# Fitting a nanobody to an OB domain surface

The binder covers a stretch of β-strands on an OB domain-containing protein, along with neighboring loops and a bit of helix. This surface mixes exposed backbone and charged side chains with a small hydrophobic patch.

Target sequence: MTDSKNSMKRLPAVEKQISTIDSKSDVRVRILGTVIGNDNNSIMIDDGSGKAEVLFESPIEYIKEGQFIRIITRILPTISGFRCQGECIQVLEDFDIKLYKDSRNIISR

Starting nanobody: QVQLVQSGGGLVQAGGSLRLSCAASVRIGSFNYMGWYRQAPGKQRELVADIFWSGFTIYADSGKGRFTISRDNAKNTVYLQMNRLKPEDTAVYYCHASESGNREDLAWGQGTQVTVSS

Co-folded model of the target and the binder:
């Protein structure tokens, strides 16, 4: 096996809430939350602890507002904070969406 | 550390317009998002609009189609243009900003009263 991309080139994503991301030490994180926007190659996610804009290399047309998703993203430090470079996105099952409907008024539209 | 200084607001007749301004002490392009909340007497603060670092905007249903959030990087200021105001829009409007995206670590402006008379 000469191409073992998942074991040799990438560190495992650390599960984090947006509020706990530390741009100094976090390199790749996994975030679970609700889609609050999808425009071109940007996905806006709200996980209850915060809101983040995640930039992908290309548009992700199958993602819709209100869906519950898991994103794996690199954290790119900036002068005042960080930016998120999305690597993977996965829509989670309807069961998980139901759990987050109770908190929709917190997310705000 | 970060300071947000609001201006605008006041008393206006129903159907009228107002523009709120929020000047930041740091470059507004450095925030992950900025926006506006409002709070009517006896009610919880509610989102009005957000603008993200890429320029993408989100609006609460209550103001969708009537309110427009925008920014001017040269003036280091974000604006909320409110058209066709209704008495239900009467509230204190608060500017907010987040460097980290953390909801618990928002910078807040001092608030400005908007009163819409019938």
């Amino acid at each position: 096996m000469t191409d073992s991309k998942n074991s040799m080139k990438r560190l495992p994503a650390v599960e984090k809430q947006i509020s706990t991301i530390d741009s100094k030490s976090d390199v790749r994180v996994r975030i679970l939350g609700t889609v609050i926007g999808n425009d071109n190659n940007s996905i806006m996610i709200d996980d209850g602890s915060g809101k983040a804009e995640v930039l992908f290399e290309s548009p992700i047309e199958y993602i819709k507002e209100g869906q519950f998703i898991r994103i794996i993203t690199r954290i790119l430090p900036t002068i005042s904070g960080f930016r998120c470079q999305g690597e993977c996105i996965q829509v989670l099952e309807d069961f998980d969406i139901k759990l987050y409907k109770d908190s929709r008024n917190i997310i705000s539209r | 550390q970060v300071q947000l200084v609001q201006s605008g607001g006041g008393l206006v007749q129903a159907g009228g317009s107002l523009r709120l301004s929020c000047a930041a002490s740091v470059r507004i392009g450095s925030f992950n998002y900025m926006g506006w909340y409002r709070q009517a007497p006896g009610k919880q603060r509610e989102l009005v609009a957000d603008i993200f670092w890429s320029g993408f905007t989100i609006y609460a249903d209550s103001g969708k189609g009537r309110f427009t959030i925008s920014r001017d990087n040269a003036k280091n200021t974000v604006y909320l243009q409110m058209n066709r105001l209704k008495p239900e829009d009467t509230a204190v409007y608060y500017c907010h900003a987040s460097e980290s995206g953390n909801r618990e670590d928002l910078a807040w402006g001092q608030g400005t009263q908007v009163t819409v008379s019938s």

Every structure and every shift in binding described here is computed by a model, not measured. Residues are numbered sequentially along each chain, without an antibody scheme. All changes are in the binder, whose binding loops are CDR1, CDR2 and CDR3. Each mutant is made from the running best and compared with it.

## W to N at position 53, N to T at position 102

Binder W53 hydrogen-bonds to target E53 and lies against it and R83, while binder N102 rests on target S19. What happens with asparagine and threonine in their places?

Prediction: The mutant underperforms in silico and is dropped. The model cannot place it reliably. Losing the large ring may matter, but the two changes cannot be separated.

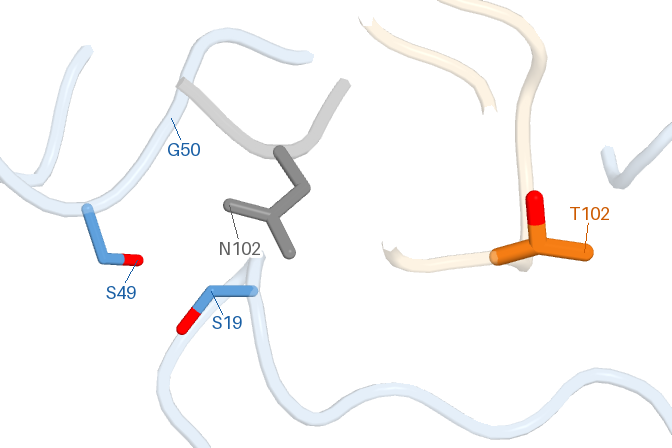
N to T at position 102, overlaid on the earlier pose near target S19, S49 and G50, with the old side chain gray, the new orange and target residues blue. In every panel, a dashed line is a polar contact in that particular model; the text goes by what most predictions agree on, which may be fewer bonds.

## Y to R at position 59

Y59 in CDR2 has no lasting contact with the target. Does arginine make a difference?

Prediction: Computed binding stays about level, so tyrosine remains. Binder W53 adds contacts with target E53 and L55, but arginine itself finds no partner, which probably explains the tolerance.

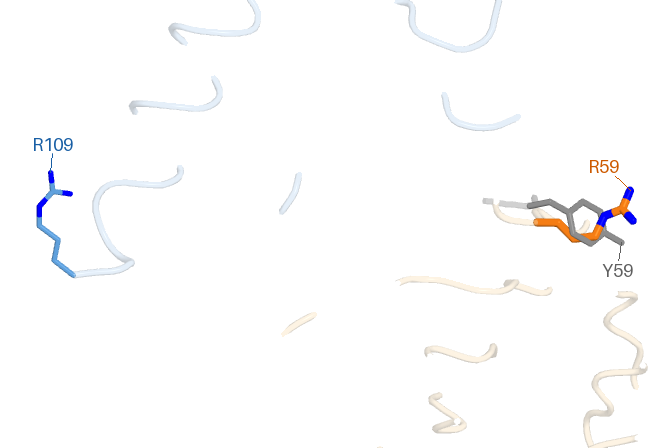
Y to R at position 59, with target R109.

## I to L at position 58, N to E at position 102

Binder I58 leans on target I36, and binder N102 on target S19. How do leucine and glutamate fare?

Prediction: Computed binding goes down, and neither is kept. Both contacts vanish, the pose shifts, and binder G29 loses its backbone hydrogen bond to target R83. An added charge may be hard to accommodate here.

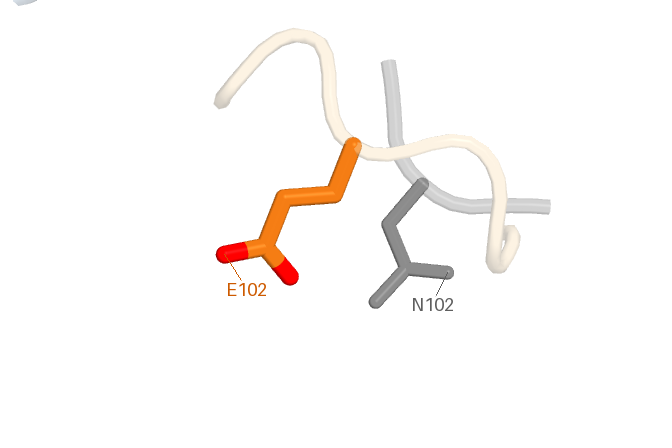
N to E at position 102, with the old binder overlaid on the new pose.

## N to F at position 32, S to R at position 54

Binder N32 hydrogen-bonds to target R83, and binder S54 holds target E53 through both backbone and side chain. What do phenylalanine and arginine do here?

Prediction: This mutant is less likely to bind, by the model, and is set aside. No dependable pose emerges, so crowding by the two larger side chains is only a guess.

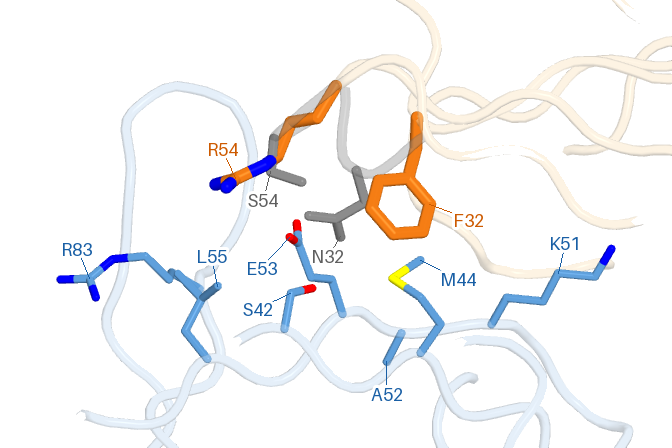
N to F at position 32 and S to R at position 54, with target residues including E53 and R83.

## S to D at position 30, R to Y at position 103

The backbone of binder S30 bonds to target S80. Binder R103 forms a salt bridge with target D46 and bonds to the backbone of G48 and S49, close to the target's positive K51. What follows from aspartate and tyrosine?

Prediction: The pair outperforms the start in silico and becomes the running best. Tyrosine hydrogen-bonds to target D46, keeps the backbone bond to S49, and lies along G48 through K51. Aspartate only grazes target T78, S80 and R83. A neutral ring plausibly relieves repulsion from the lysine while covering the loop, though neither change is tested alone.

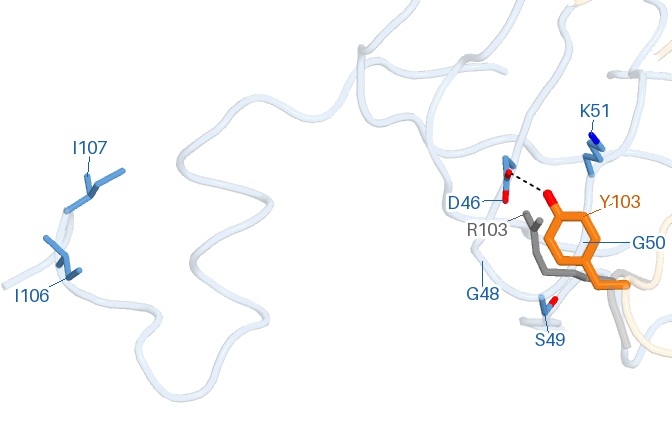
R to Y at position 103, with target D46 and G48 through K51.

## E to Q at position 99, S to G at position 100

In CDR3, E99 sits against target S80, and S100 brushes target I18 and F82. Do glutamine and glycine alter anything?

Prediction: The model sees little difference, and the running best stands. Contacts are unchanged, suggesting that neither the charge nor the hydroxyl contributes much.

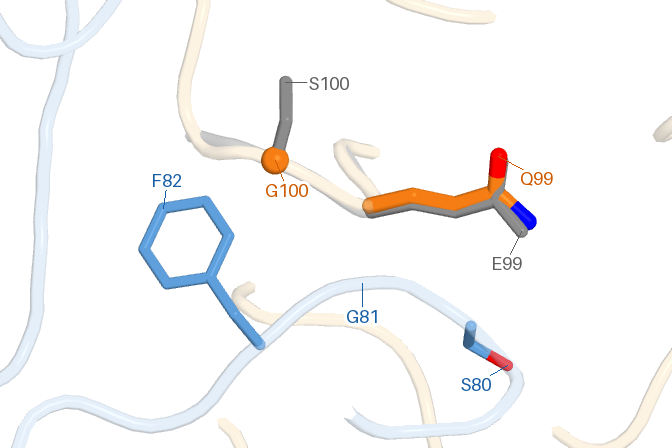
E to Q at position 99 and S to G at position 100, with target S80, G81 and F82.

## N to Q at position 32, S to N at position 100

In the running best, binder N32 only skims target F82, and binder S100 skims target I18 and F82. How do the longer glutamine and asparagine compare?

Prediction: Computed binding goes up, and both are carried forward. Glutamine lies against target A52 and hydrogen-bonds to the backbone of E53 and F82, while asparagine rests on F82. Binder D30 gains a salt bridge to target R83 and contact with T78. Glutamine's extra carbon may bring its amide within reach of the exposed backbone.

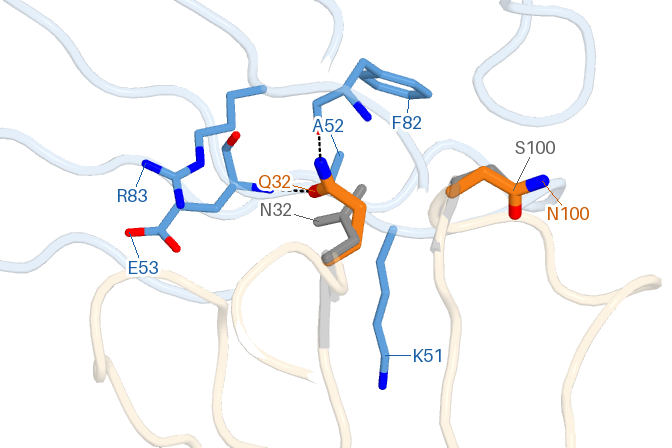
N to Q at position 32 and S to N at position 100, with target A52, E53 and F82.

## F to N at position 31

F31 in CDR1 presses against target S80. What if a small amide replaces the ring?

Prediction: The mutant is expected to be a much weaker binder, so phenylalanine stays. Asparagine scarcely reaches target F82, and binder F52 and I58 lose contact with target A52 and M44, respectively. These modest losses hardly explain the drop; the ring may also support the loop's shape.

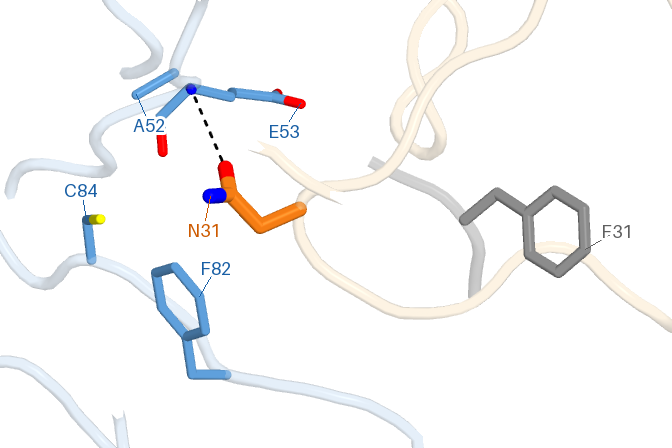
F to N at position 31, with the old binder overlaid on the new pose near target A52, E53, F82 and C84.

## I to L at position 58

Binder I58 now touches target I36 and M44. What does leucine do by itself?

Prediction: It is computed to be about neutral and is not adopted. Leucine touches only target I36, which seems to suffice. This casts suspicion on glutamate at position 102 in the earlier pair, although the surrounding design has since changed.

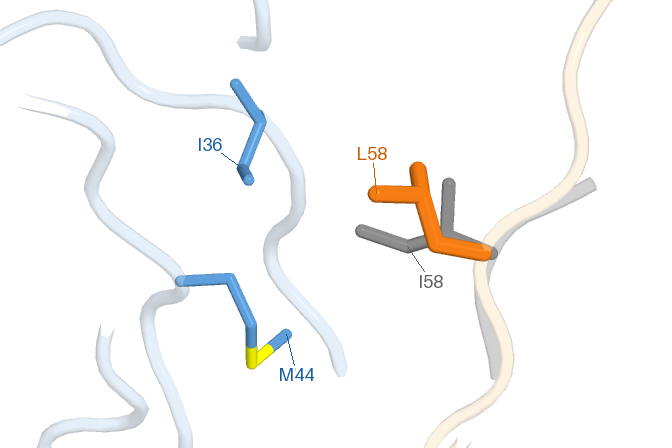
I to L at position 58, with target I36 and M44.

## F to D at position 52

Binder F52 lies across target M44, K51, A52 and E53. How does aspartate fare there?

Prediction: Computed binding goes down sharply, and the change is discarded. The model settles on no clear pose. Aspartate probably removes a central hydrophobic contact while putting negative charge beside target E53.

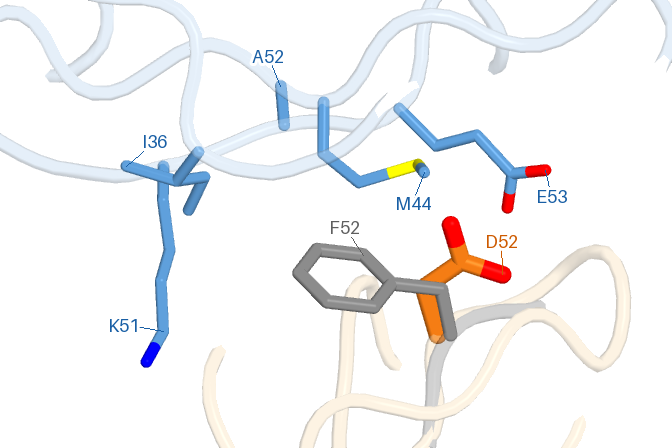
F to D at position 52, overlaid on the earlier pose near target M44, K51, A52 and E53.

## Y to W at position 33

Binder Y33 rests against target K51. Does tryptophan's larger ring matter?

Prediction: The two designs perform alike in silico, and tyrosine is retained. Tryptophan keeps the contact and bonds to the backbone of target K51, but binder I58 and E99 lose touch with target M44 and S80, respectively. Gains and losses may cancel.

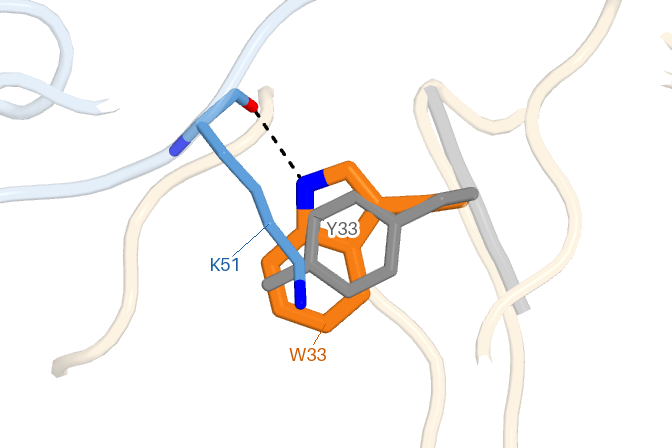
Y to W at position 33, with target K51.

## F to N at position 56

F56 in CDR2 covers target G37, D39 and M44. What happens when it becomes asparagine?

Prediction: The change is computed to be favorable and joins the running best. Asparagine still touches target D39 and M44, and it hydrogen-bonds to N40, S42, E53 and the backbone of D39. This largely polar patch likely suits an amide, which donates and accepts hydrogen bonds that a phenyl ring cannot.

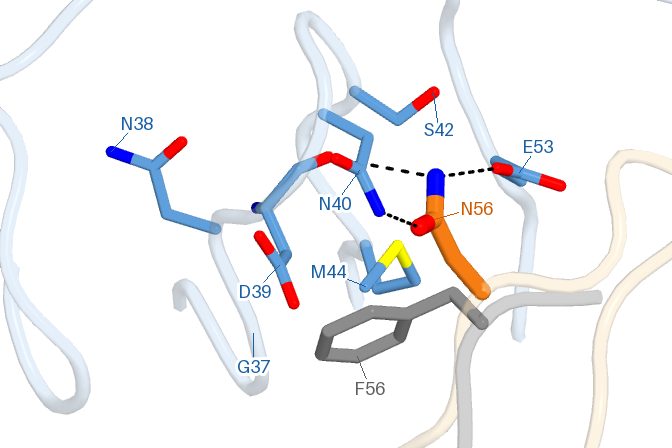
F to N at position 56, with target D39, N40, S42, M44 and E53.

## Q to R at position 32, N to R at position 100

Binder Q32 touches target A52 and bonds to the backbone of E53 and F82, while binder N100 rests on target F82. What do two arginines bring?

Prediction: By the model, this mutant is far less likely to bind, and it is dropped. In a shifted pose, binder R32 bonds to target K51's backbone and touches F82, while binder R100 meets target S80. The glutamine's bonds and binder D30's salt bridge are gone. Long, positive side chains may fit poorly near target K51 and R83.

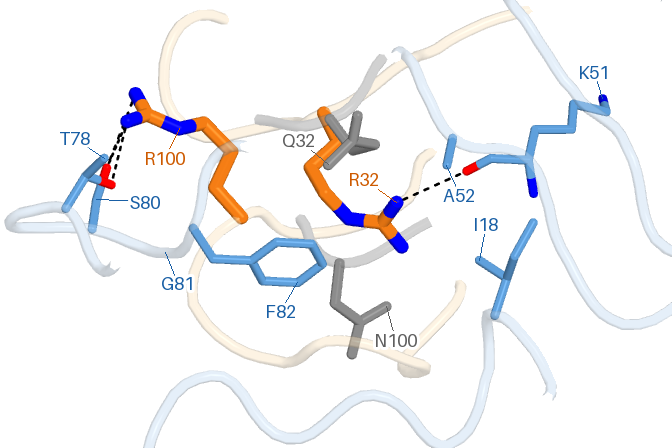
Q to R at position 32 and N to R at position 100, with target K51, S80 and F82.

## Q to L at position 32, N to H at position 100

Binder Q32 again starts bonded to the target's backbone, with binder N100 against target F82. How about leucine and histidine?

Prediction: The pair is computed to be unfavorable and is not kept. Histidine bonds to the backbone of target S80, but leucine merely grazes F82, and binder D30 loses its salt bridge. Leucine's side chain cannot hydrogen-bond, a likely part of the cost.

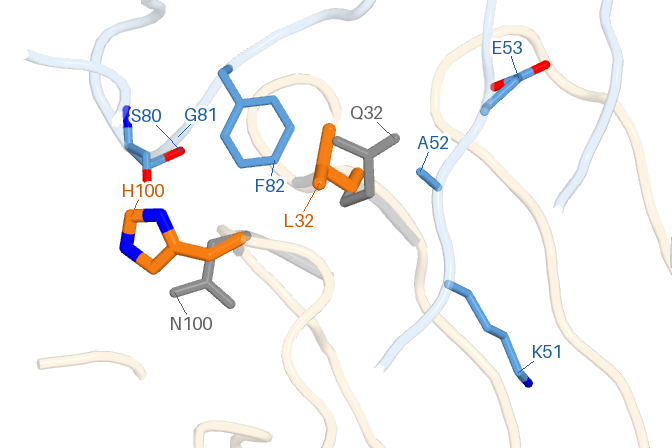
Q to L at position 32 and N to H at position 100, with target E53, S80 and F82.

## W to L at position 53, I to N at position 58

Binder W53 bonds to target E53 and spreads over it, L55 and R83. Binder I58 covers target I36 and M44. What comes of leucine and asparagine?

Prediction: A weaker binder is expected, so the running best holds. Leucine retains only the backbone bond to target E53 and contact with R83, while asparagine hardly reaches I36. Reduced nonpolar contact at either site could be responsible.

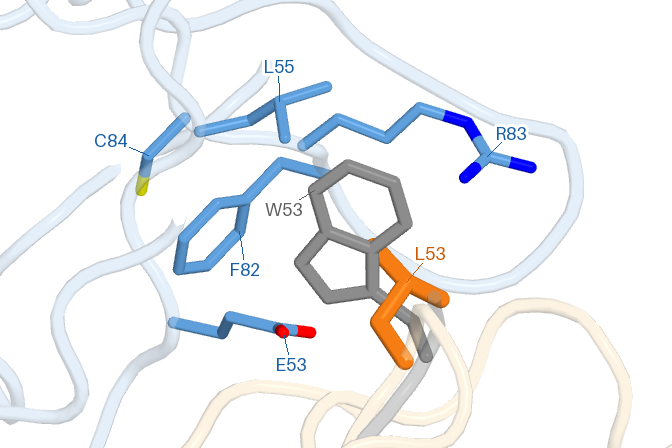
W to L at position 53, with target E53, L55 and R83.

## S to L at position 54

Binder S54 bonds to target E53 through its backbone and its hydroxyl. What is the effect of leucine?

Prediction: Computed binding hardly moves, and serine stays. Leucine keeps the backbone bond and nestles against target E53 and L55, perhaps compensating for the hydroxyl. Binder F31 loses contact with target S80, suggesting that the ring's value lies elsewhere.

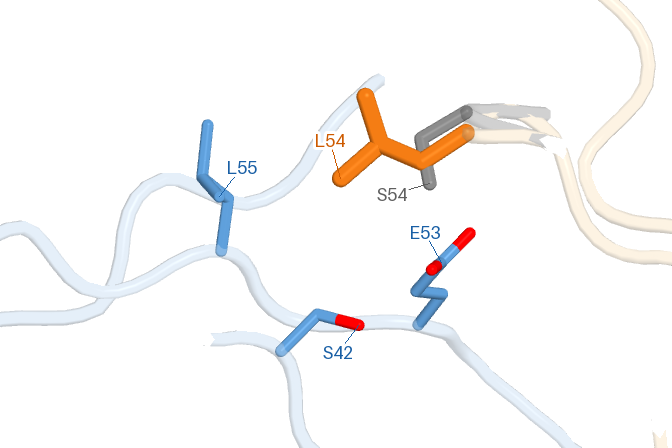
S to L at position 54, with target S42, E53 and L55.

## N to S at position 100

Binder N100 sits on target F82. What if the original serine returns?

Prediction: The mutant is about as likely to bind, by the model, and asparagine remains. Serine only brushes target I18 and F82, so the earlier paired gain probably comes mainly from glutamine at position 32.

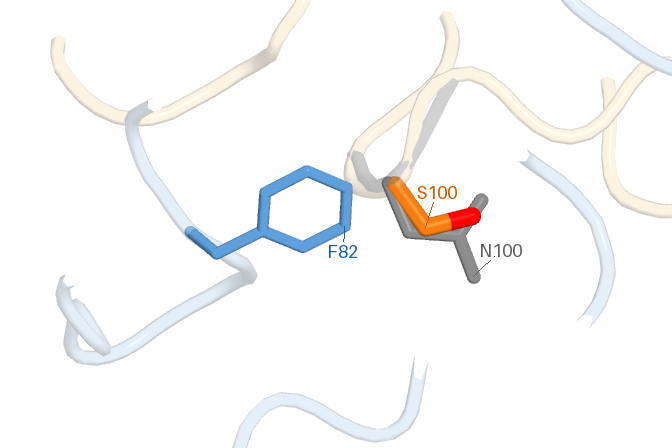
N to S at position 100, with target F82.

## S to G at position 54, N to D at position 102

Binder S54 bonds to target E53, and binder N102 touches target S19. How do glycine and aspartate compare?

Prediction: The mutant underperforms by a wide margin in silico and is discarded. The pose moves, and neither new residue holds a contact. Glycine may loosen CDR2, and aspartate may carry the penalty suspected for glutamate, but their shares are unknown.

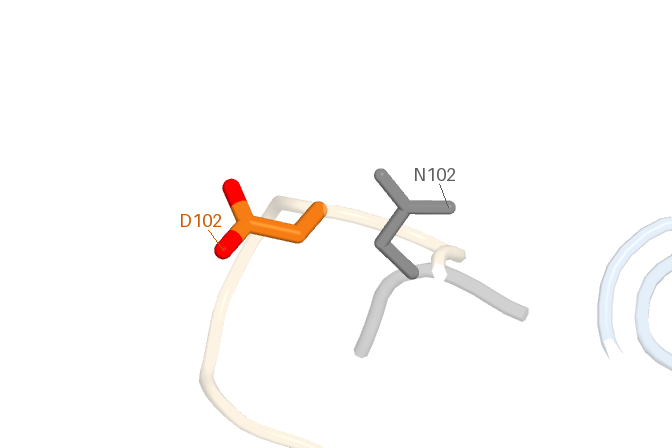
N to D at position 102, with the old binder overlaid on the new pose.

## What does this target want from a binder?

The overall best design carries S to D at position 30, N to Q at position 32, F to N at position 56, S to N at position 100 and R to Y at position 103. It is expected to be a much stronger binder than the start, and its interface is modelled with confidence.

Final sequence: QVQLVQSGGGLVQAGGSLRLSCAASVRIGDFQYMGWYRQAPGKQRELVADIFWSGNTIYADSGKGRFTISRDNAKNTVYLQMNRLKPEDTAVYYCHASENGNYEDLAWGQGTQVTVSS

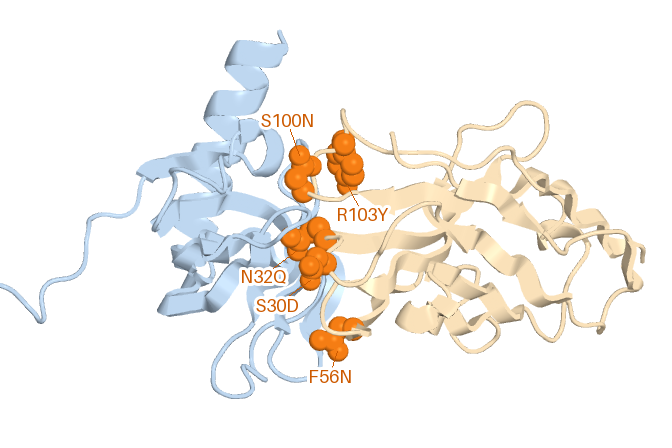
The whole final complex, with the target pale blue, the binder pale orange and side chains that differ from the start as orange spheres.

The predictions favor an aromatic core surrounded by well-placed polar groups. Binder F52 covers the strands around target M44 and K51 through E53, and binder W53 extends that cover to target L55 and R83. Binder F31 also appears important, though its contacts do not show why.

Around this core, the model prefers glutamine at position 32 to reach the target's backbone, and asparagine at 56 for the polar patch around target S42. Tyrosine at 103, beside target D46, and aspartate at 30, facing target R83, are favored as a pair, and binder D50 forms a salt bridge with target K51. Position 58 accepts isoleucine or leucine, 33 tyrosine or tryptophan, and 54 serine or leucine, both of which keep the backbone bond. Positions 59, 99 and 100 show some latitude.

The predictions argue most clearly against small polar or charged replacements for the rings at 31 and 52. Less certainly, since the evidence comes from paired changes, they disfavor acids at 102, hydrophobic or positive side chains at 32, smaller residues at 53, glycine or arginine at 54, and asparagine at 58.